# Nanobody design against a DUF4440 protein

The target was a DUF4440 domain-containing protein from Chimaeribacter.

Target sequence: MQKELARRAERSVMDIHDTIQQIYTLPIDDAQNRVAELMSQFRPDFRMLTSQGSWLSYGQVKRFFKNSAGVQPGLRIEISQCETLAIEGSLVAIRYRETHHAKGAATQRVSVAMIDVSTQPARWRYLQERTFNT

Starting nanobody, numbered sequentially: QVQLQESGGGLVQAGGSLRLSCAGSGRISRFAIVAWFRQAPGKEREFVSSIQSMNGYTVYRDSVKGRFTIARDNAANAVYLQMNSLKPEDTAVYYCAAYPRGEYEYYWGQGTQVTVSS

Modelled complex:
Amino acid sequence: MQKELARRAERSVMDIHDTIQQIYTLPIDDAQNRVAELMSQFRPDFRMLTSQGSWLSYGQVKRFFKNSAGVQPGLRIEISQCETLAIEGSLVAIRYRETHHAKGAATQRVSVAMIDVSTQPARWRYLQERTFNT
Amino acid sequence: QVQLQESGGGLVQAGGSLRLSCAGSGRISRFAIVAWFRQAPGKEREFVSSIQSMNGYTVYRDSVKGRFTIARDNAANAVYLQMNSLKPEDTAVYYCAAYPRGEYEYYWGQGTQVTVSS
Repeated sequence: MQKELARRAERSVMDIHDTIQQIYTLPIDDAQNRVAELMSQFRPDFRMLTSQGSWLSYGQVKRFFKNSAGVQPGLRIEISQCETLAIEGSLVAIRYRETHHAKGAATQRVSVAMIDVSTQPARWRYLQERTFNT
Repeated sequence: QVQLQESGGGLVQAGGSLRLSCAGSGRISRFAIVAWFRQAPGKEREFVSSIQSMNGYTVYRDSVKGRFTIARDNAANAVYLQMNSLKPEDTAVYYCAAYPRGEYEYYWGQGTQVTVSS
């Protein structure tokens, strides 16, 4: 039971970032369709704390990705070091590293997410991220 | 707060050229991406071109590829959009947009009108 919930959370981390990579990299019309797919993976009450200390809501995340469609062709997102921190009911807290590779540059982020895995797709409740320079 | 301002729009004959400029109240190099969008009357705003701050990588909408060139000039603290071989279909208000590193919110200019007559 708990191993399956953890696997669902880790798959959700991989799937959401594959969708984000598609938004940035596909032709603009195709990327716009991926924004709807992305937003289906968030709860309406989702909140994110950014590296700059700003809070983002569901609507602000949607607006950001709509404006980001097709703007970074060649971006590759790599997820590593997934670690389940806690499971409470269907809510999984998971930590991971996210590396963005673009044309000889890389940036890294470490994040903690709280993901509700009671549905398919799983839905993100919370994200906190910290960006590092290489 | 960062404010962006476009300039260089105007009226031009088909086949002509214009150069748009985007300048900011702060250092434009602090933005992760600077992009141009355009909006024709009655249509949705659409992406035109972008340039990444760190590596200078550029992206173009297919319909403008080969005709438009985006470039950053750090000494002038500006991003330019050179528009060549203009067509009536390029008529729109052109907007500069950008976001700072580590933020997830685009900042927008007020727009500059480009009108291409046949």

All structures and effects on binding were computed, not measured.

## 1. Candidate at positions 50 and 52

Ser50→Ala + Gln52→Glu was predicted to strengthen binding and became the working design. In CDR2, Ala50 gave up a hydrogen bond to the backbone of target Val71, against which binder Val59 now packed. Glu52 lay against target Gln72, as glutamine had. Neither substitution could be credited alone.

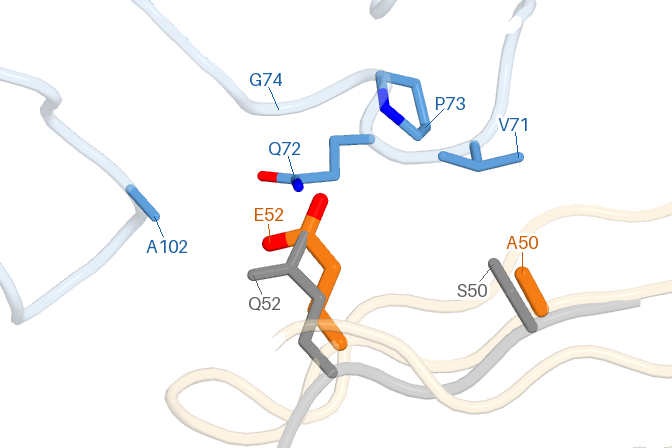
Ser50→Ala + Gln52→Glu, with old side chains gray, new ones orange, and target residues including Val71 and Gln72 blue. The close-ups each come from a single predicted structure, whose polar contacts are dashed; the text goes by what most predictions agree on, which may be fewer bonds.

## 2. Candidate at positions 59 and 102

Predicted affinity fell with Val59→Ile + Gly102→Ala, and both were dropped. Ile59 kept valine's contacts with target Val71 and Pro73, while CDR3 position 102 stayed peripheral. Other CDR2 residues lost their packing against target Gln72, Lys103 and Ala105, suggesting that the loop had shifted.

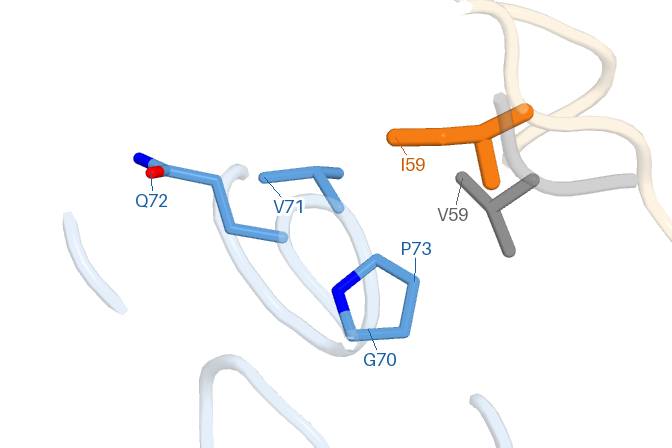
Val59→Ile beside target Val71 and Pro73.

## 3. Candidate at position 99

Tyr99→Ile left predicted affinity about level and was not kept. This CDR3 residue still met target Phe64 but lost its hydrogen bond to target Gln72. New packing of binder Trp108 against target Asn67 may have offset losses here and in CDR1 and CDR2.

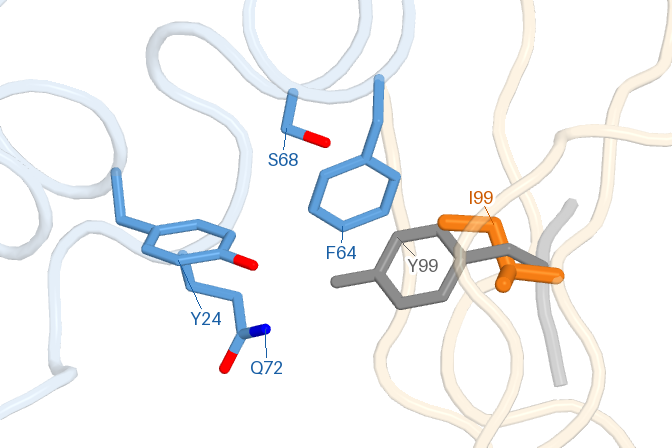
Tyr99→Ile beside target Phe64 and Gln72.

## 4. Candidate at position 99

Tyr99→Phe was predicted to weaken binding, so tyrosine stayed. The ring still rested on target Phe64, but lacked the hydroxyl that had bonded to target Gln72. Since isoleucine had tolerated the same loss, an aromatic ring may have needed that bond to justify its bulk.

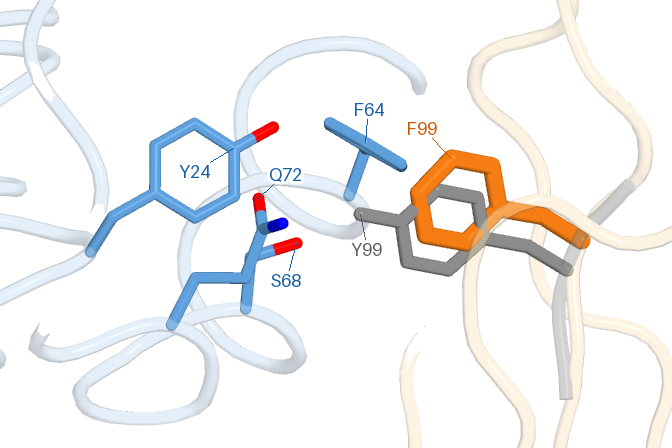
Tyr99→Phe near target Tyr24, Phe64 and Gln72.

## 5. Candidate at positions 58 and 99

Thr58→Asn + Tyr99→Ile made little difference to predicted binding and was set aside. In CDR2, Asn58 lost threonine's faint contact with target Pro73. Ile99 again packed against target Phe64 without bonding to Gln72, so position 58 appeared to contribute little.

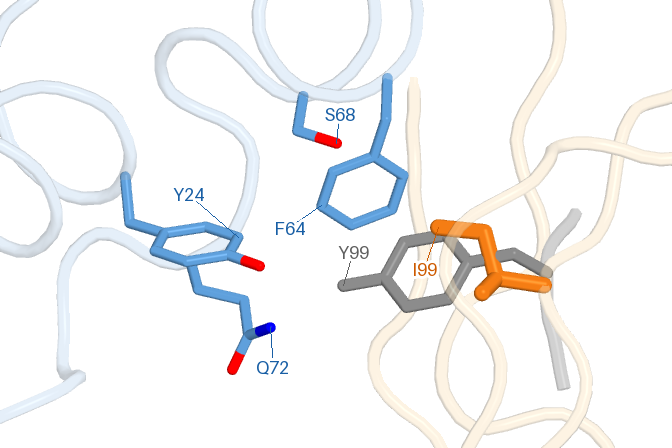
Tyr99→Ile with target Phe64, Ser68 and Gln72.

## 6. Candidate at position 99

Predicted affinity rose with Tyr99→Leu, which entered the working design. Leucine also kept the contact with target Phe64 and lost the Gln72 bond. Elsewhere, binder Asn55 gained a backbone hydrogen bond to target Lys103, and binder Glu105 a salt bridge to target Arg63. Leucine's shape may have fitted better than isoleucine's or a ring, though its own contacts did not explain the difference.

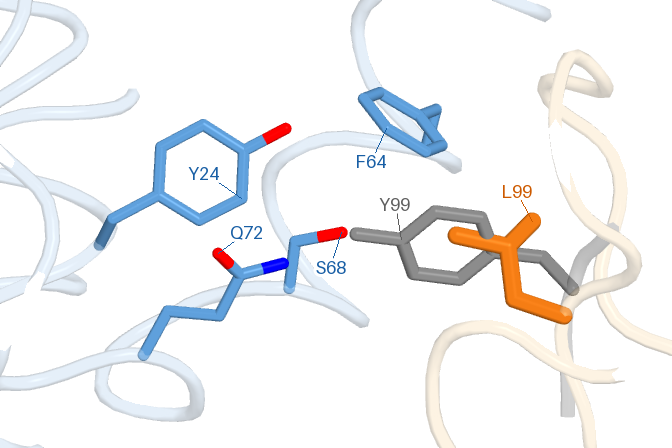
Tyr99→Leu beside target Phe64 and Gln72.

## 7. Candidate at positions 57 and 106

Tyr57→Arg + Tyr106→Trp was predicted to strengthen binding, and both were carried forward. In CDR3, the larger indole kept the hydrogen bond to target Ser68 and extended packing from Phe64 and Asn67 to Ser68 and Val71. In CDR2, Arg57 reached target Pro73 as well as Gly74, and Glu52 gained a hydrogen bond to target Gln72. Together these probably outweighed losing the two bonds gained in candidate 6.

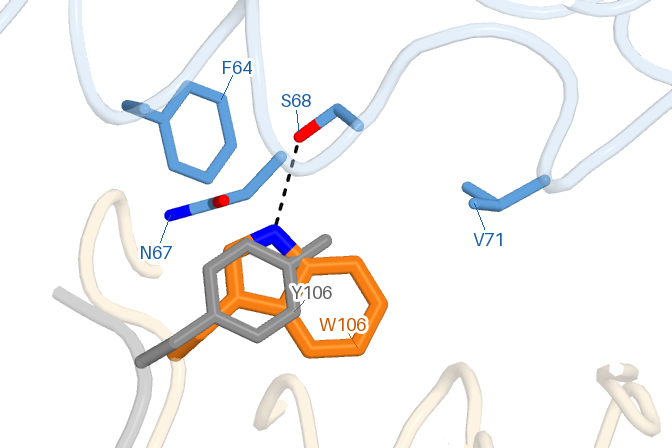
Tyr106→Trp with target Phe64, Asn67, Ser68 and Val71.

## 8. Candidate at position 54

With Met54→Ser, predicted affinity held steady, and methionine stayed. The shorter CDR2 side chain only grazed target Ala105, where methionine had packed, so that contact seemed dispensable.

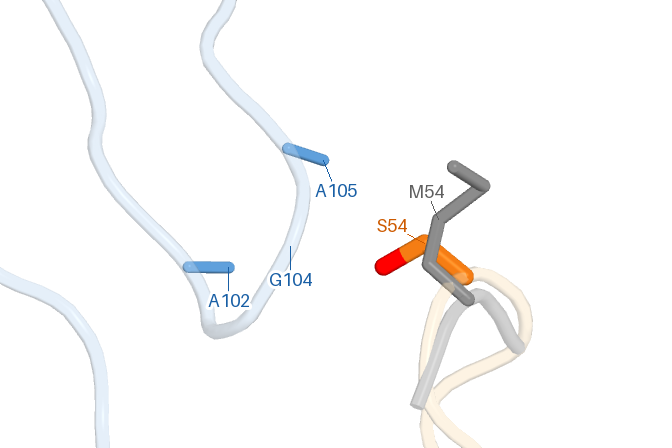
Met54→Ser near target Ala102 and Ala105.

## 9. Candidate at positions 52 and 101

Glu52→Val + Arg101→Tyr lowered predicted affinity and was discarded. Short, nonpolar valine lost both the hydrogen bond and the packing with target Gln72, and binder Trp106 lost packing against target Ser68 and Val71. Position 101 made only glancing contact either way, leaving valine the likelier cause, though it was not tested alone.

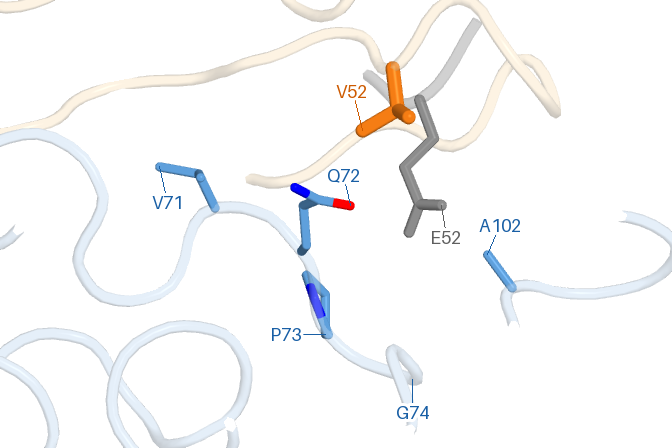
Glu52→Val beside target Val71, Gln72 and Pro73.

## 10. Candidate at positions 55 and 102

Predicted affinity fell sharply with Asn55→Leu + Gly102→Arg, and neither was kept. Leu55 still lay against target Lys103 but could not replace asparagine's hydrogen bond to its backbone. Arg102 gained packing against target Thr131, yet may have brought positive charge too near target Arg109. Binder Glu52 also lost its hold on target Gln72.

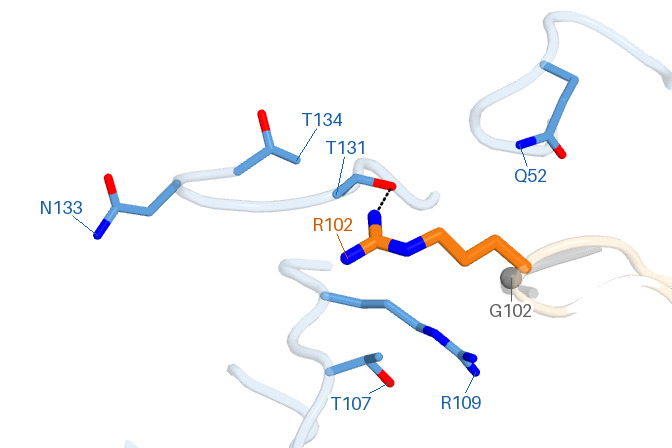
Gly102→Arg near target Arg109 and Thr131.

## 11. Candidate at positions 99 and 104

Leu99→Phe + Tyr104→Val was predicted to weaken binding greatly and was rejected. In CDR3, valine lost tyrosine's hydrogen bonds to target Arg109 and Glu129, along with packing against Leu56 and Glu129. That was probably costly, but Phe99 may have shared the blame: although it reached target Tyr24, it had fared poorly in candidate 4.

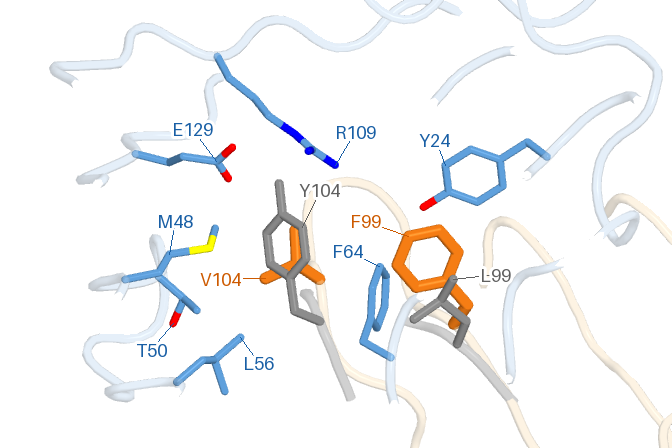
Leu99→Phe + Tyr104→Val among target Tyr24, Leu56, Phe64, Arg109 and Glu129.

## 12. Candidate at positions 54 and 100–102

Met54→Ser + Pro100→Asp + Arg101→Thr + Gly102→Asn raised predicted affinity, and all four joined the working design. A loosely engaged stretch of CDR3 now hydrogen-bonded to target Arg109 through the Thr101 backbone and Asn102, which also packed against target Thr131. Binder Glu103 gained hydrogen bonds to target Thr50 and the backbone of target Gln52. Ser54 and Asp100 hardly met the target, so this polar network was the likeliest explanation.

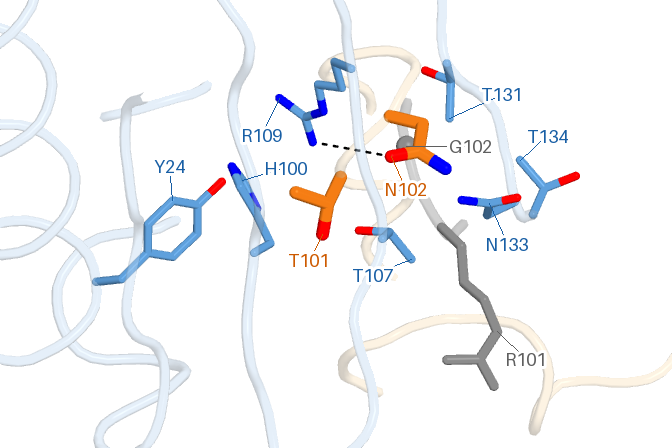
Arg101→Thr + Gly102→Asn near target Tyr24, Arg109 and Thr131.

## 13. Candidate at positions 52, 99, 104 and 105

Glu52→Ile + Leu99→Ala + Tyr104→Arg + Glu105→Asp was predicted to weaken binding and was dropped. Ile52 lost the hydrogen bond to target Gln72, and Ala99 no longer reached target Phe64. Arg104 formed a salt bridge with target Glu129, but sat near the like charge of target Arg109 and gave up packing against Met48 and Phe65. Position 105 remained marginal. Any of these drawbacks could have contributed.

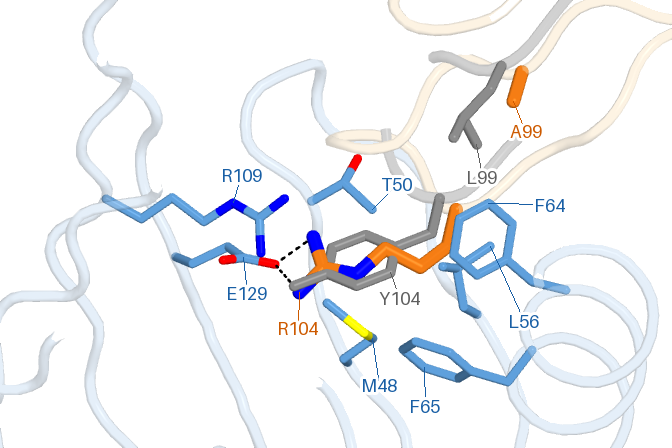
Leu99→Ala + Tyr104→Arg among target Met48, Phe64, Arg109 and Glu129.

## 14. Candidate at position 33

Predicted affinity rose with Ile33→Ser, which was adopted. In CDR1, isoleucine had only packed against target Val71 and Gln72, whereas serine hydrogen-bonded to Gln72 and the Val71 backbone. Binder Ala32, Ala50 and Glu52 gained packing along the same target loop, though Glu52 lost its Gln72 bond. A small polar side chain apparently let the loop settle closer.

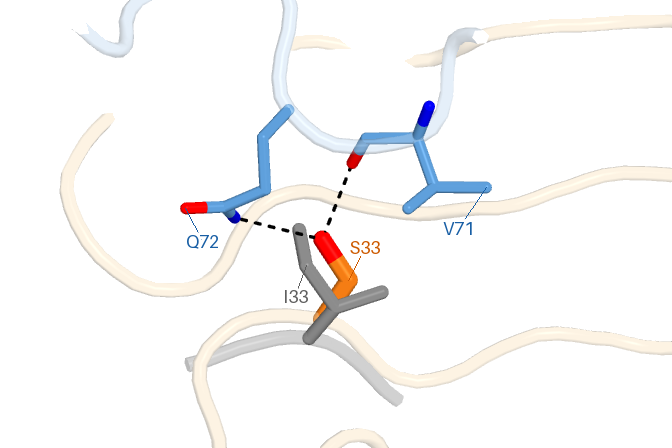
Ile33→Ser beside target Val71 and Gln72.

## 15. Candidate at positions 32 and 59

Ala32→Met + Val59→Met reduced predicted affinity, leaving the working design unchanged. In CDR1, Met32 kept alanine's packing and backbone hydrogen bond with target Gln72. Met59 still met target Pro73 but exchanged target Ile28 for Val71. These contacts did not clearly explain the decline.

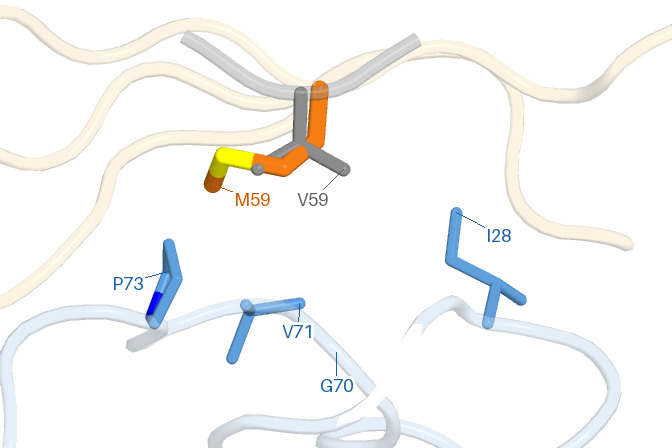
Val59→Met near target Ile28, Val71 and Pro73.

## 16. Candidate at position 52

Glu52→Gln left predicted binding essentially unchanged and was not adopted. The side chain still lay against target Gln72, while its hydrogen bond moved from the backbone of target Gly74 to that of Pro73. Hydrogen bonding seemed to matter more here than charge.

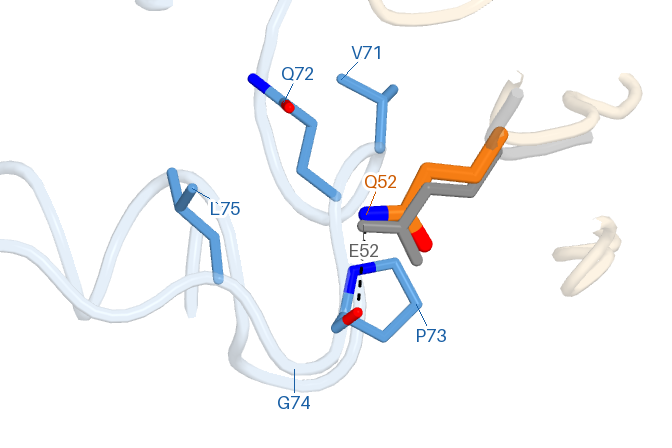
Glu52→Gln beside target Gln72, Pro73 and Gly74.

## Final design

Candidate 14 was the best overall, with predicted binding far stronger than at the start and a confidently modelled interface. It carried Ile33→Ser + Ser50→Ala + Gln52→Glu + Met54→Ser + Tyr57→Arg + Tyr99→Leu + Pro100→Asp + Arg101→Thr + Gly102→Asn + Tyr106→Trp.

Final sequence: QVQLQESGGGLVQAGGSLRLSCAGSGRISRFASVAWFRQAPGKEREFVSAIESSNGRTVYRDSVKGRFTIARDNAANAVYLQMNSLKPEDTAVYYCAALDTNEYEWYWGQGTQVTVSS

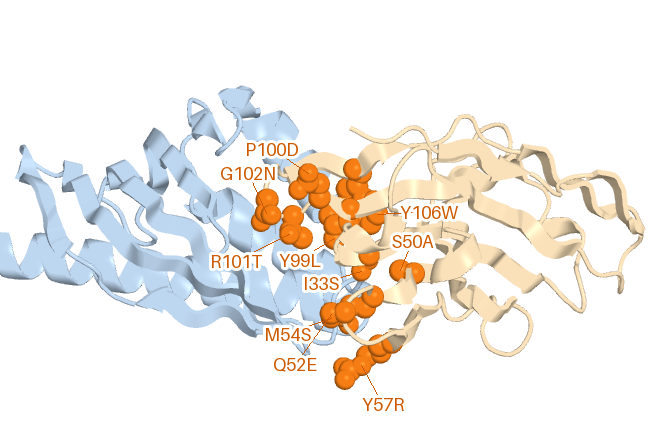
The final complex, with the target pale blue, the binder pale orange, and side chains that differ from the start as orange spheres.

## What the target wants from a binder

Along the target's Val71–Gly74 loop, the predictions favored a binder with small, polar Ser33 and a hydrogen-bonding Glu or Gln at 52, supported by packing from Phe47, Ala50, Arg57 and Val59.

Around target Phe64, they favored aliphatic Leu99 and large aromatics able to hydrogen-bond: Tyr104, reaching target Arg109 and Glu129, and Trp106, reaching target Ser68. Polar binder residues at 101–103 engaged target Arg109, Thr50 and Gln52.

The predictions argued against Phe at binder position 99. Less certainly, because these substitutions came in combinations, they also disfavored nonpolar residues at 52 and 55, extra bulk at 32 and 59, Ala at 99, Val at 104, and Arg at 102 or 104, near the target's positively charged Arg109.